# Fitting a nanobody to a bacterial RidA protein

An arginine projects from a helix of the target, a bacterial RidA family protein, and meets an aspartate and two aromatic rings of the starting nanobody. All structures and binding effects here are model predictions, and experiments might show something different.

Target: MSQAVRIGRQVYLSGQVALDERGEKVGPGDAEAQVRQIFRNIERLLEQAGAGLEDVALLTCYLTDAAHFPAYSAVKKEIFPGEAPAGTTVIVAGLLDPHFLLEVEVVASLD

Starting binder: QVQLQESGGGLVQAGGSLRLSCAASGSTSHIRVSGWYRQAPGKQRELLASIDLYGFPEYADSVKDRFTISRDNAKNTVYLQINSLKPEDTAVYYCNSITKRAREPPPDYWGQGTQVTVSS

Predicted starting complex, target first:
Amino acid sequence: MSQAVRIGRQVYLSGQVALDERGEKVGPGDAEAQVRQIFRNIERLLEQAGAGLEDVALLTCYLTDAAHFPAYSAVKKEIFPGEAPAGTTVIVAGLLDPHFLLEVEVVASLD
Amino acid sequence: QVQLQESGGGLVQAGGSLRLSCAASGSTSHIRVSGWYRQAPGKQRELLASIDLYGFPEYADSVKDRFTISRDNAKNTVYLQINSLKPEDTAVYYCNSITKRAREPPPDYWGQGTQVTVSS
């Protein structure tokens, strides 16, 4: 499965979870640590596709528990302090691996 | 543009500690990596530590057990805690910020430096 797909001027990222560059799980029970790793992964994938964080149009966040939302919201505000992208945040029954407290899907536009 | 202002330098006895601060102002939303360098007279500027937007630090081997980099994003400030200071740590300490834009070469921004002097 591709982690990033570019179609014309649009970039689509597969949902990102808290795996580091070696594929190891990070931040057990720590939503803030997981969000920080997720956004680092997002920026890396955007760069590989010729895009950057400034190009993010839509963030879709899948939380395993509403209690994780404050960590997601706070870190997102640090990453996008003045020009937040469009966003959807939902609570889901679970992610495929119970280690992951959230997953973030990204659409970016090079316009 | 980004403006960087260092503070916290000064005179300290060997074995002492200082906390250097680097406050960023201006268009700070594009800063992706911040770093601390030092330059002693007649020597090349050397990278000591860096920290990315996500809080992941990296250190030069020469200082990784004595120096700690951290950031406070609410204050747009990066800190360098410098412990167990030795006379050879005497130098001007500079902070640096690298901005990132997908379609442009990343510009570097530098502060004017803060003097650290370690007496024996």

Numbering runs sequentially along each chain, without an antibody scheme, and all mutations are in the binder.

That arginine is target R40. In the binder's CDR2 loop, D52 pairs with its charge while Y54 and F56 rest against it. In CDR3, binder K100 and R103 form salt bridges with target E47 and D55, respectively. Each trial mutates the best design so far, called the incumbent.

## Trial 1

Does the L53M, Y54F variant bind more tightly or more loosely than the starting design?

More tightly, by prediction, and it becomes the incumbent. Binder position 54 loses its hydrogen bond to target E43 but keeps its packing against target F39, R40, E43 and I79, and adds a backbone hydrogen bond to target R36. Both new side chains reach target L53, suggesting that nonpolar packing outweighs the lost hydroxyl. Elsewhere, binder R71 pairs with target E78, though near positive R36, and binder K100 loses its salt bridge.

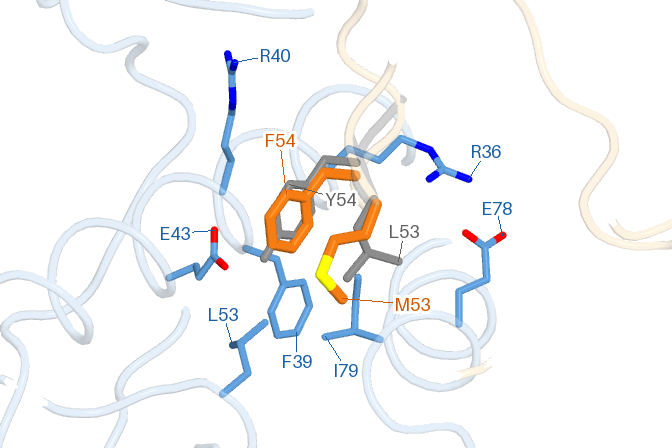
L53M and Y54F near target F39, R40, E43, L53 and I79, with old side chains gray, new ones orange and target residues blue. These views use one predicted model apiece and draw its polar contacts as dashes; only those that persist from model to model count as bonds in the text.

## Trial 2

Is F56Y with R103Q an improvement over the incumbent?

No, it is a large predicted step backward. Binder F56 lies against target R36, Q37 and R40, and binder R103 pairs with target D55. The variant has no dependable pose, so the added hydroxyl and the lost charge are both only suspects.

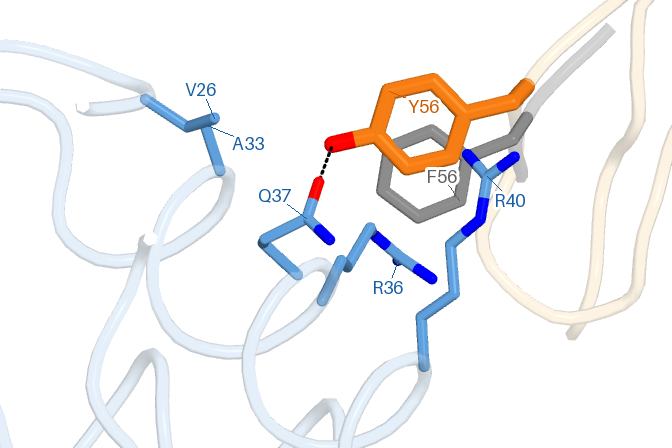
F56Y near target R36, Q37 and R40.

## Trial 3

Is F56L with R101Y going to bind worse?

Yes, far worse in the model, which cannot place it reliably. Binder R101 only grazes target E54, so the likelier cause is losing the flat ring that lies along target R36 and R40.

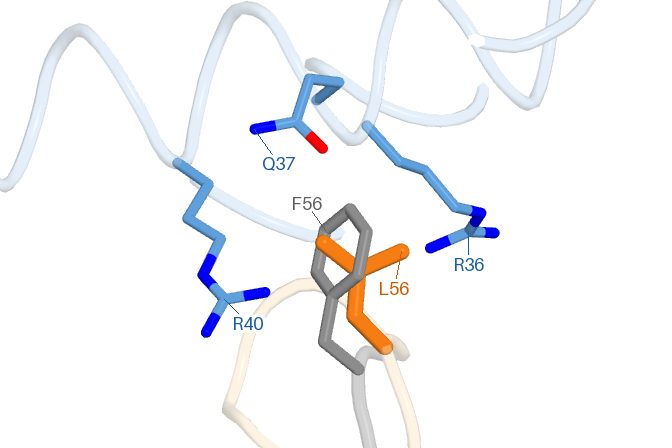
F56L beside target R36, Q37 and R40.

## Trial 4

Do S29R and F56M tighten or loosen binding?

They loosen predicted binding greatly, and the binding position becomes uncertain. Methionine is nonpolar but flexible, and may cover target R36, Q37 and R40 less well than a ring. The new CDR1 arginine could also contribute.

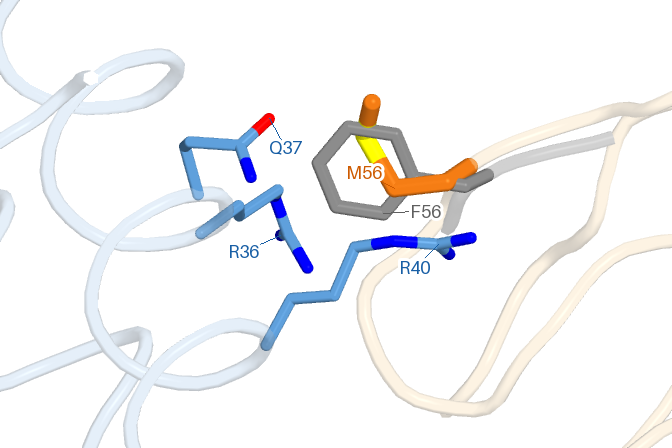
F56M with target R36, Q37 and R40.

## Trial 5

Does F56W with E58W improve on the incumbent?

No, it is predicted to fall far behind, with no trustworthy pose. Two bulky tryptophans may crowd target R40, which binder F56 packs against and binder E58 only brushes. A negative charge near that arginine also disappears.

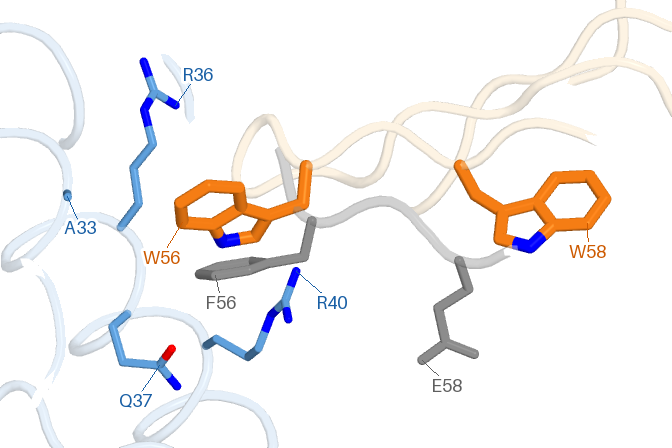
F56W and E58W near target A33, R36, Q37 and R40.

## Trial 6

Will F54L, F56N and A102Y weaken binding?

Yes, sharply, according to the prediction. Both rings around target R40 disappear, while binder position 102, in slight contact with target E54, grows much larger. Lost packing is plausible, but the new contacts are too uncertain to read.

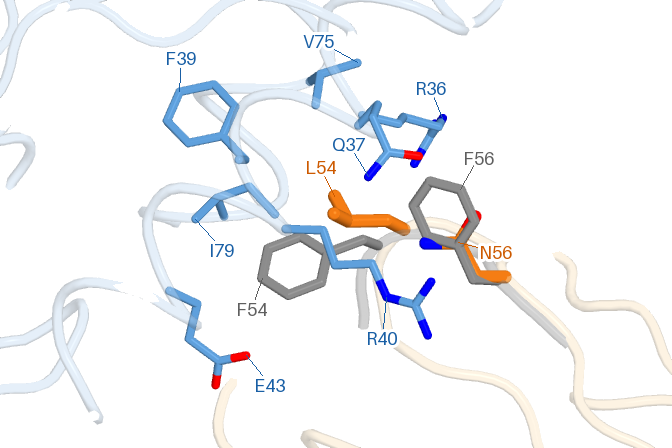
F54L and F56N laid onto the incumbent's pose, near target R36, F39, R40 and I79.

## Trial 7

Does the H30F, P106E variant hold the target more tightly or more loosely?

More tightly, the model predicts, and both mutations carry forward. Neither position touches the target steadily, before or after. Binder K100 regains its salt bridge with target E47, perhaps because replacing a proline lets CDR3 settle differently.

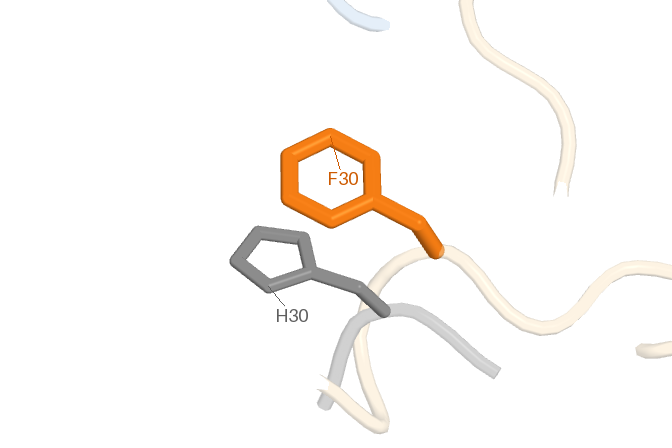
H30F, with no target residue close enough to draw.

## Trial 8

Is D52E with R103H an improvement?

No, it is a major computed setback, without a reliable pose. The mutations alter two salt bridges, binder D52 to target R40 and binder R103 to target D55. Glutamate keeps the charge but may be too long, while histidine is shorter than arginine and mostly neutral.

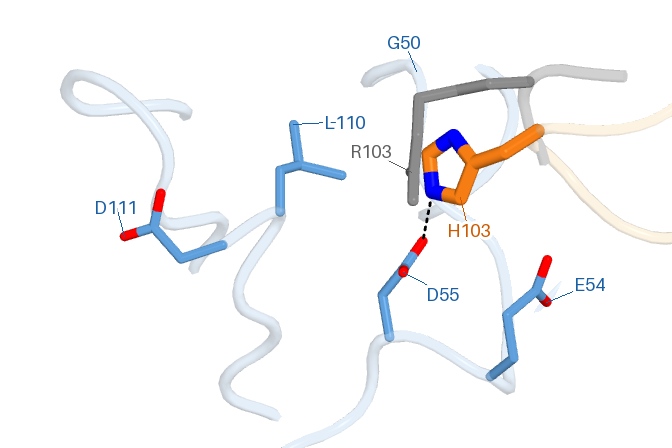
R103H near target G50, E54 and D55.

## Trial 9

Is the F56M, R103G variant going to bind worse?

Yes, it is expected to bind far worse, and its placement is unclear. Glycine leaves no side chain to pair with target D55, and methionine removes the ring beside target R36, Q37 and R40. Either loss could be responsible.

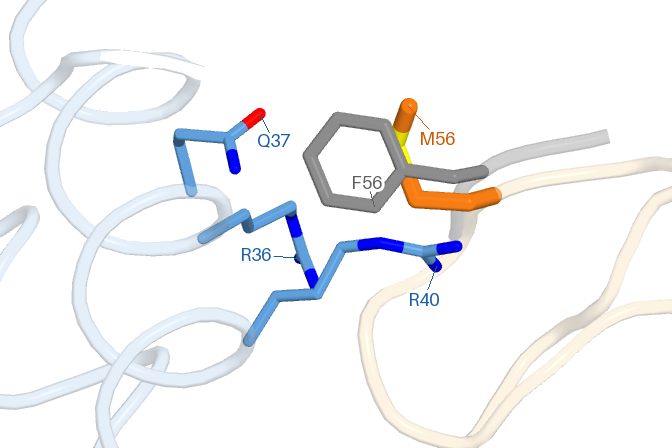
F56M beside target R36, Q37 and R40.

## Trial 10

Is binding tighter or looser with M53T and F56Q?

Much looser, as modelled, with no convincing pose. In the incumbent, binder M53 touches target L53 and I79. Threonine may be too short and polar for that greasy patch, and glutamine may be a poor substitute for the ring beside target R40.

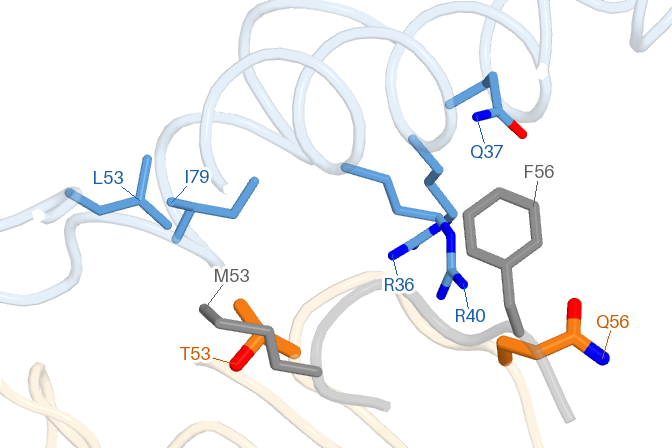
M53T and F56Q near target R36, Q37, R40, L53 and I79.

## Trial 11

Does F56W with R103Q beat the incumbent?

No, predicted binding drops steeply and the complex is uncertain. Tryptophan remains aromatic but may fit poorly against target R36, Q37 and R40. Glutamine can form hydrogen bonds but cannot replace the salt bridge to target D55.

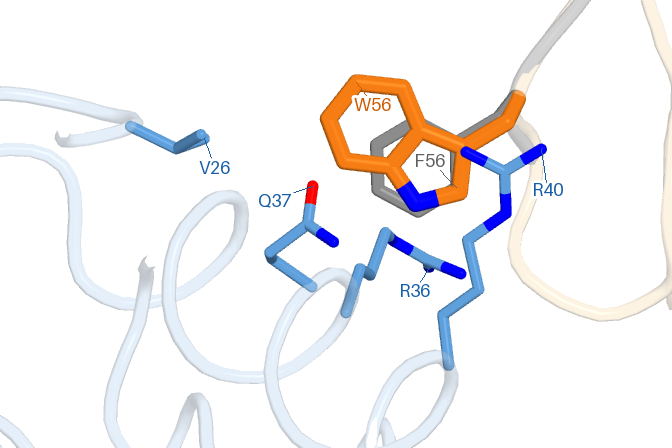
F56W laid onto the incumbent's pose, near target V26, R36, Q37 and R40.

## Trial 12

Will R32K with G55R bind worse?

No, better by prediction, making this the new incumbent. Binder position 32 switches its salt bridge from target E54, its partner going into this trial, to target E47. Where glycine makes no steady contact, binder R55 pairs with target E78 and packs against target R36.

These gains apparently outweigh the loss of binder F54's backbone hydrogen bond and the approach of like charges: binder R55 to target R36, and binder E106 to target E47. Neither mutation can be credited alone.

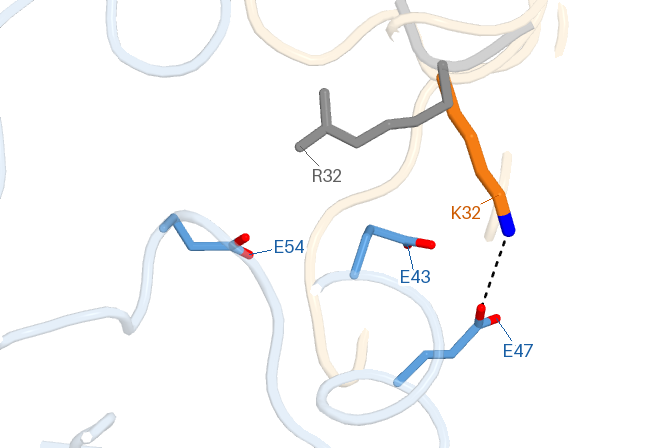
R32K among target E43, E47 and E54.

## Trial 13

Do D52K, R103Y and E106D make binding tighter or looser?

Far looser in the prediction, which finds no secure pose. Lysine puts a positive charge where binder D52 pairs with target R40, probably causing repulsion. Tyrosine replaces the arginine that engages target D55 and the backbone of target G50. E106D keeps a negative charge at a position near target E47.

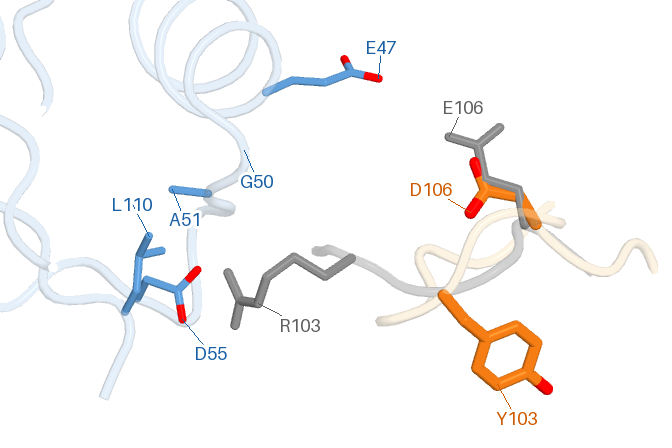
R103Y and E106D laid onto the incumbent's pose, near target E47, G50 and D55.

## Trial 14

Is F54V with F56A an improvement?

No, it is a large modelled step backward. The variant cannot be positioned with confidence, but such small side chains probably leave gaps where binder F54 meets target F39, L53 and I79, and where both rings flank target R40.

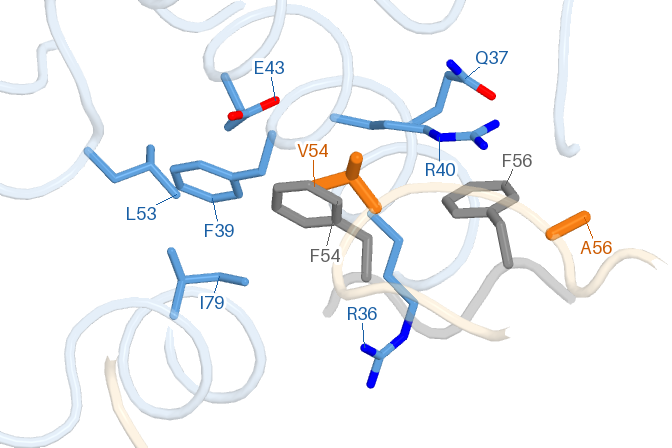
F54V and F56A laid onto the incumbent's pose, near target R36, F39, R40, L53 and I79.

## Trial 15

Is F54M with E106H going to bind worse?

Yes, far worse, as computed. Binder M54 still touches target F39, R40 and I79 but loses target E43 and L53. The salt bridge from binder D52 to target R40 also goes, as does the hydrogen bond from binder R103 to target G50.

Binder H106 has no steady contact and removes a like charge near target E47. That makes the missing ring the likelier cause, perhaps because it helps hold its neighbours in place.

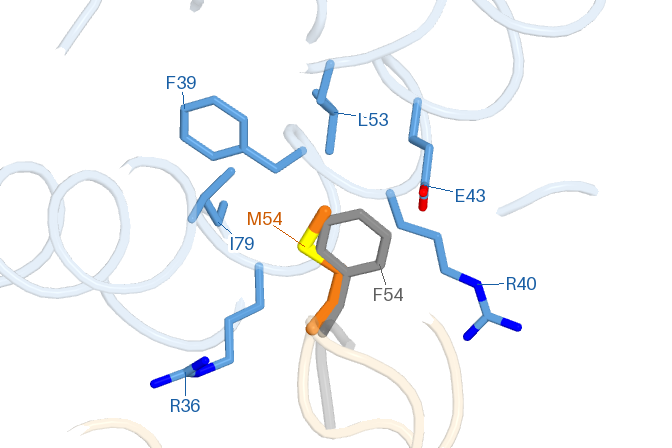
F54M among target F39, R40, E43, L53 and I79.

## Trial 16

Does the P57T, E104Q, P107E variant bind more tightly or more loosely?

More tightly in the model, and it takes over as incumbent. None of these positions contacts the target steadily in either design, and binder K100 loses its salt bridge with target E47. The contacts do not explain the gain.

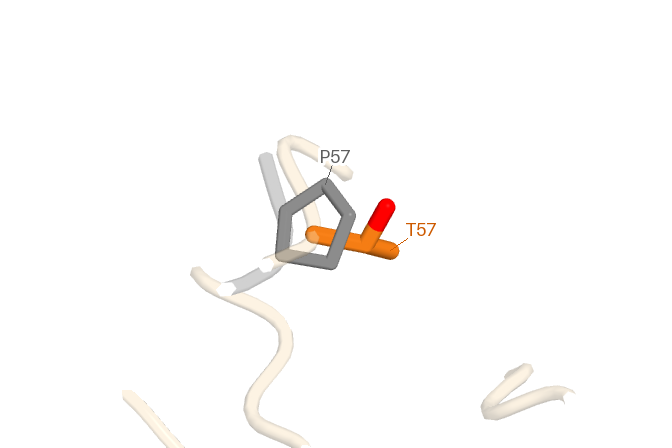
P57T, with no target residue near enough to draw.

## Trial 17

Does F30Y with R103H improve on the incumbent?

No, it is a predicted step backward. Binder Y30 packs against target E54, which phenylalanine only skims, and binder A102 shifts its packing from target A51 to E54. Binder H103 offers a hydrogen bond to target D55 in place of arginine's salt bridge and its bond to target G50, probably a poor exchange.

Histidine still permits a defined pose here, hinting that D52E contributes to the larger loss in trial 8, although the designs differ elsewhere too.

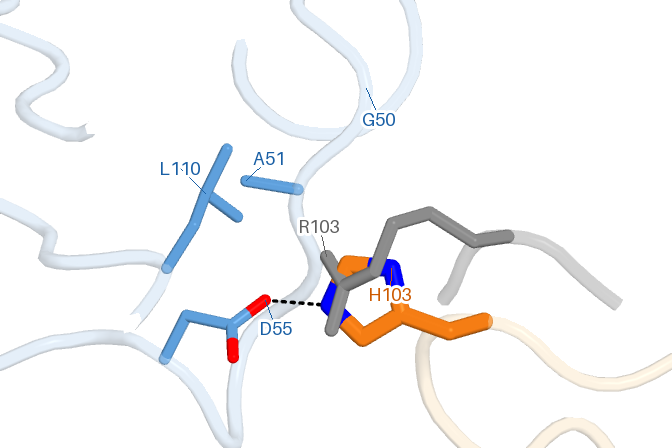
R103H near target G50, A51, D55 and L110.

## Trial 18

Will F30K, K32W and F54Y make binding worse?

Yes, predicted binding is worse, and the incumbent stays. Binder K30 makes no steady contact. Binder W32 trades the salt bridge with target E47 for a hydrogen bond to target E43, while binder K100 picks up E47. Binder Y54 also bonds to target E43 but loses target L53. As in trial 1, nonpolar contact seems more valuable here than the hydroxyl, though neither trial isolates it.

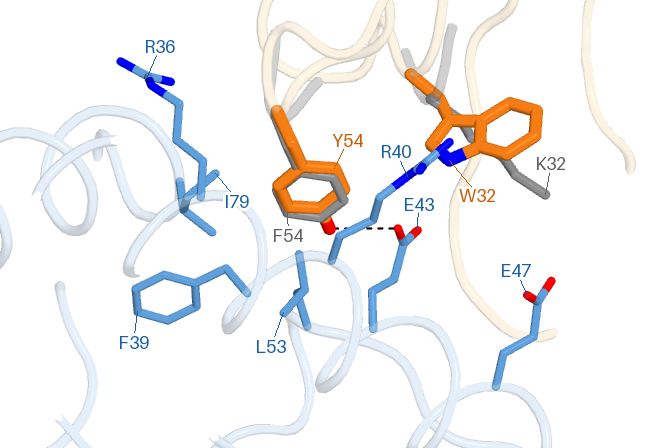
K32W and F54Y near target F39, R40, E43, E47 and L53.

## Which design comes out best?

The design from trial 16 does, and it is predicted to bind far better than the start, with a confidently modelled interface. It carries H30F, R32K, L53M, Y54F, G55R, P57T, E104Q, P106E and P107E.

Final binder: QVQLQESGGGLVQAGGSLRLSCAASGSTSFIKVSGWYRQAPGKQRELLASIDMFRFTEYADSVKDRFTISRDNAKNTVYLQINSLKPEDTAVYYCNSITKRARQPEEDYWGQGTQVTVSS

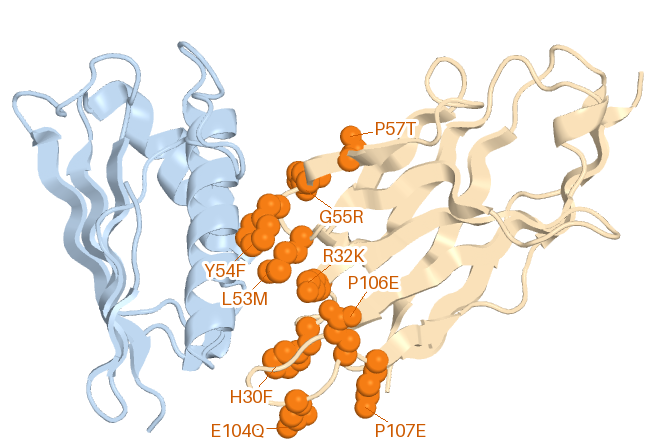
The final complex, with the target pale blue, the binder pale orange and side chains that differ from the start as orange spheres.

## What does this target want from a binder?

The predictions favor an interface centred on CDR2, though every trial combines mutations, so preferences at single positions are inferences. Binder F54 covers the nonpolar patch of target F39, L53 and I79, with binder M53 alongside. Binder F56 lies against target R36, Q37 and R40, and binder D52 supplies a short acidic partner for R40.

Around this core, the predictions favor long, positive side chains facing acids: binder K32 for target E47, binder R55 for target E78, and binder R103 for target D55. Binder N73 and A102 add hydrogen bonds to target E78 and E54, respectively. Positions away from direct contact offer room for change, and both trials that replace prolines there improve predicted binding.

The predictions argue against replacing binder D52, removing the charge at binder R103, or giving binder position 54 a hydroxyl or a nonaromatic side chain. They argue most consistently against replacing binder F56: every variant that does so fares far worse, even with another aromatic ring.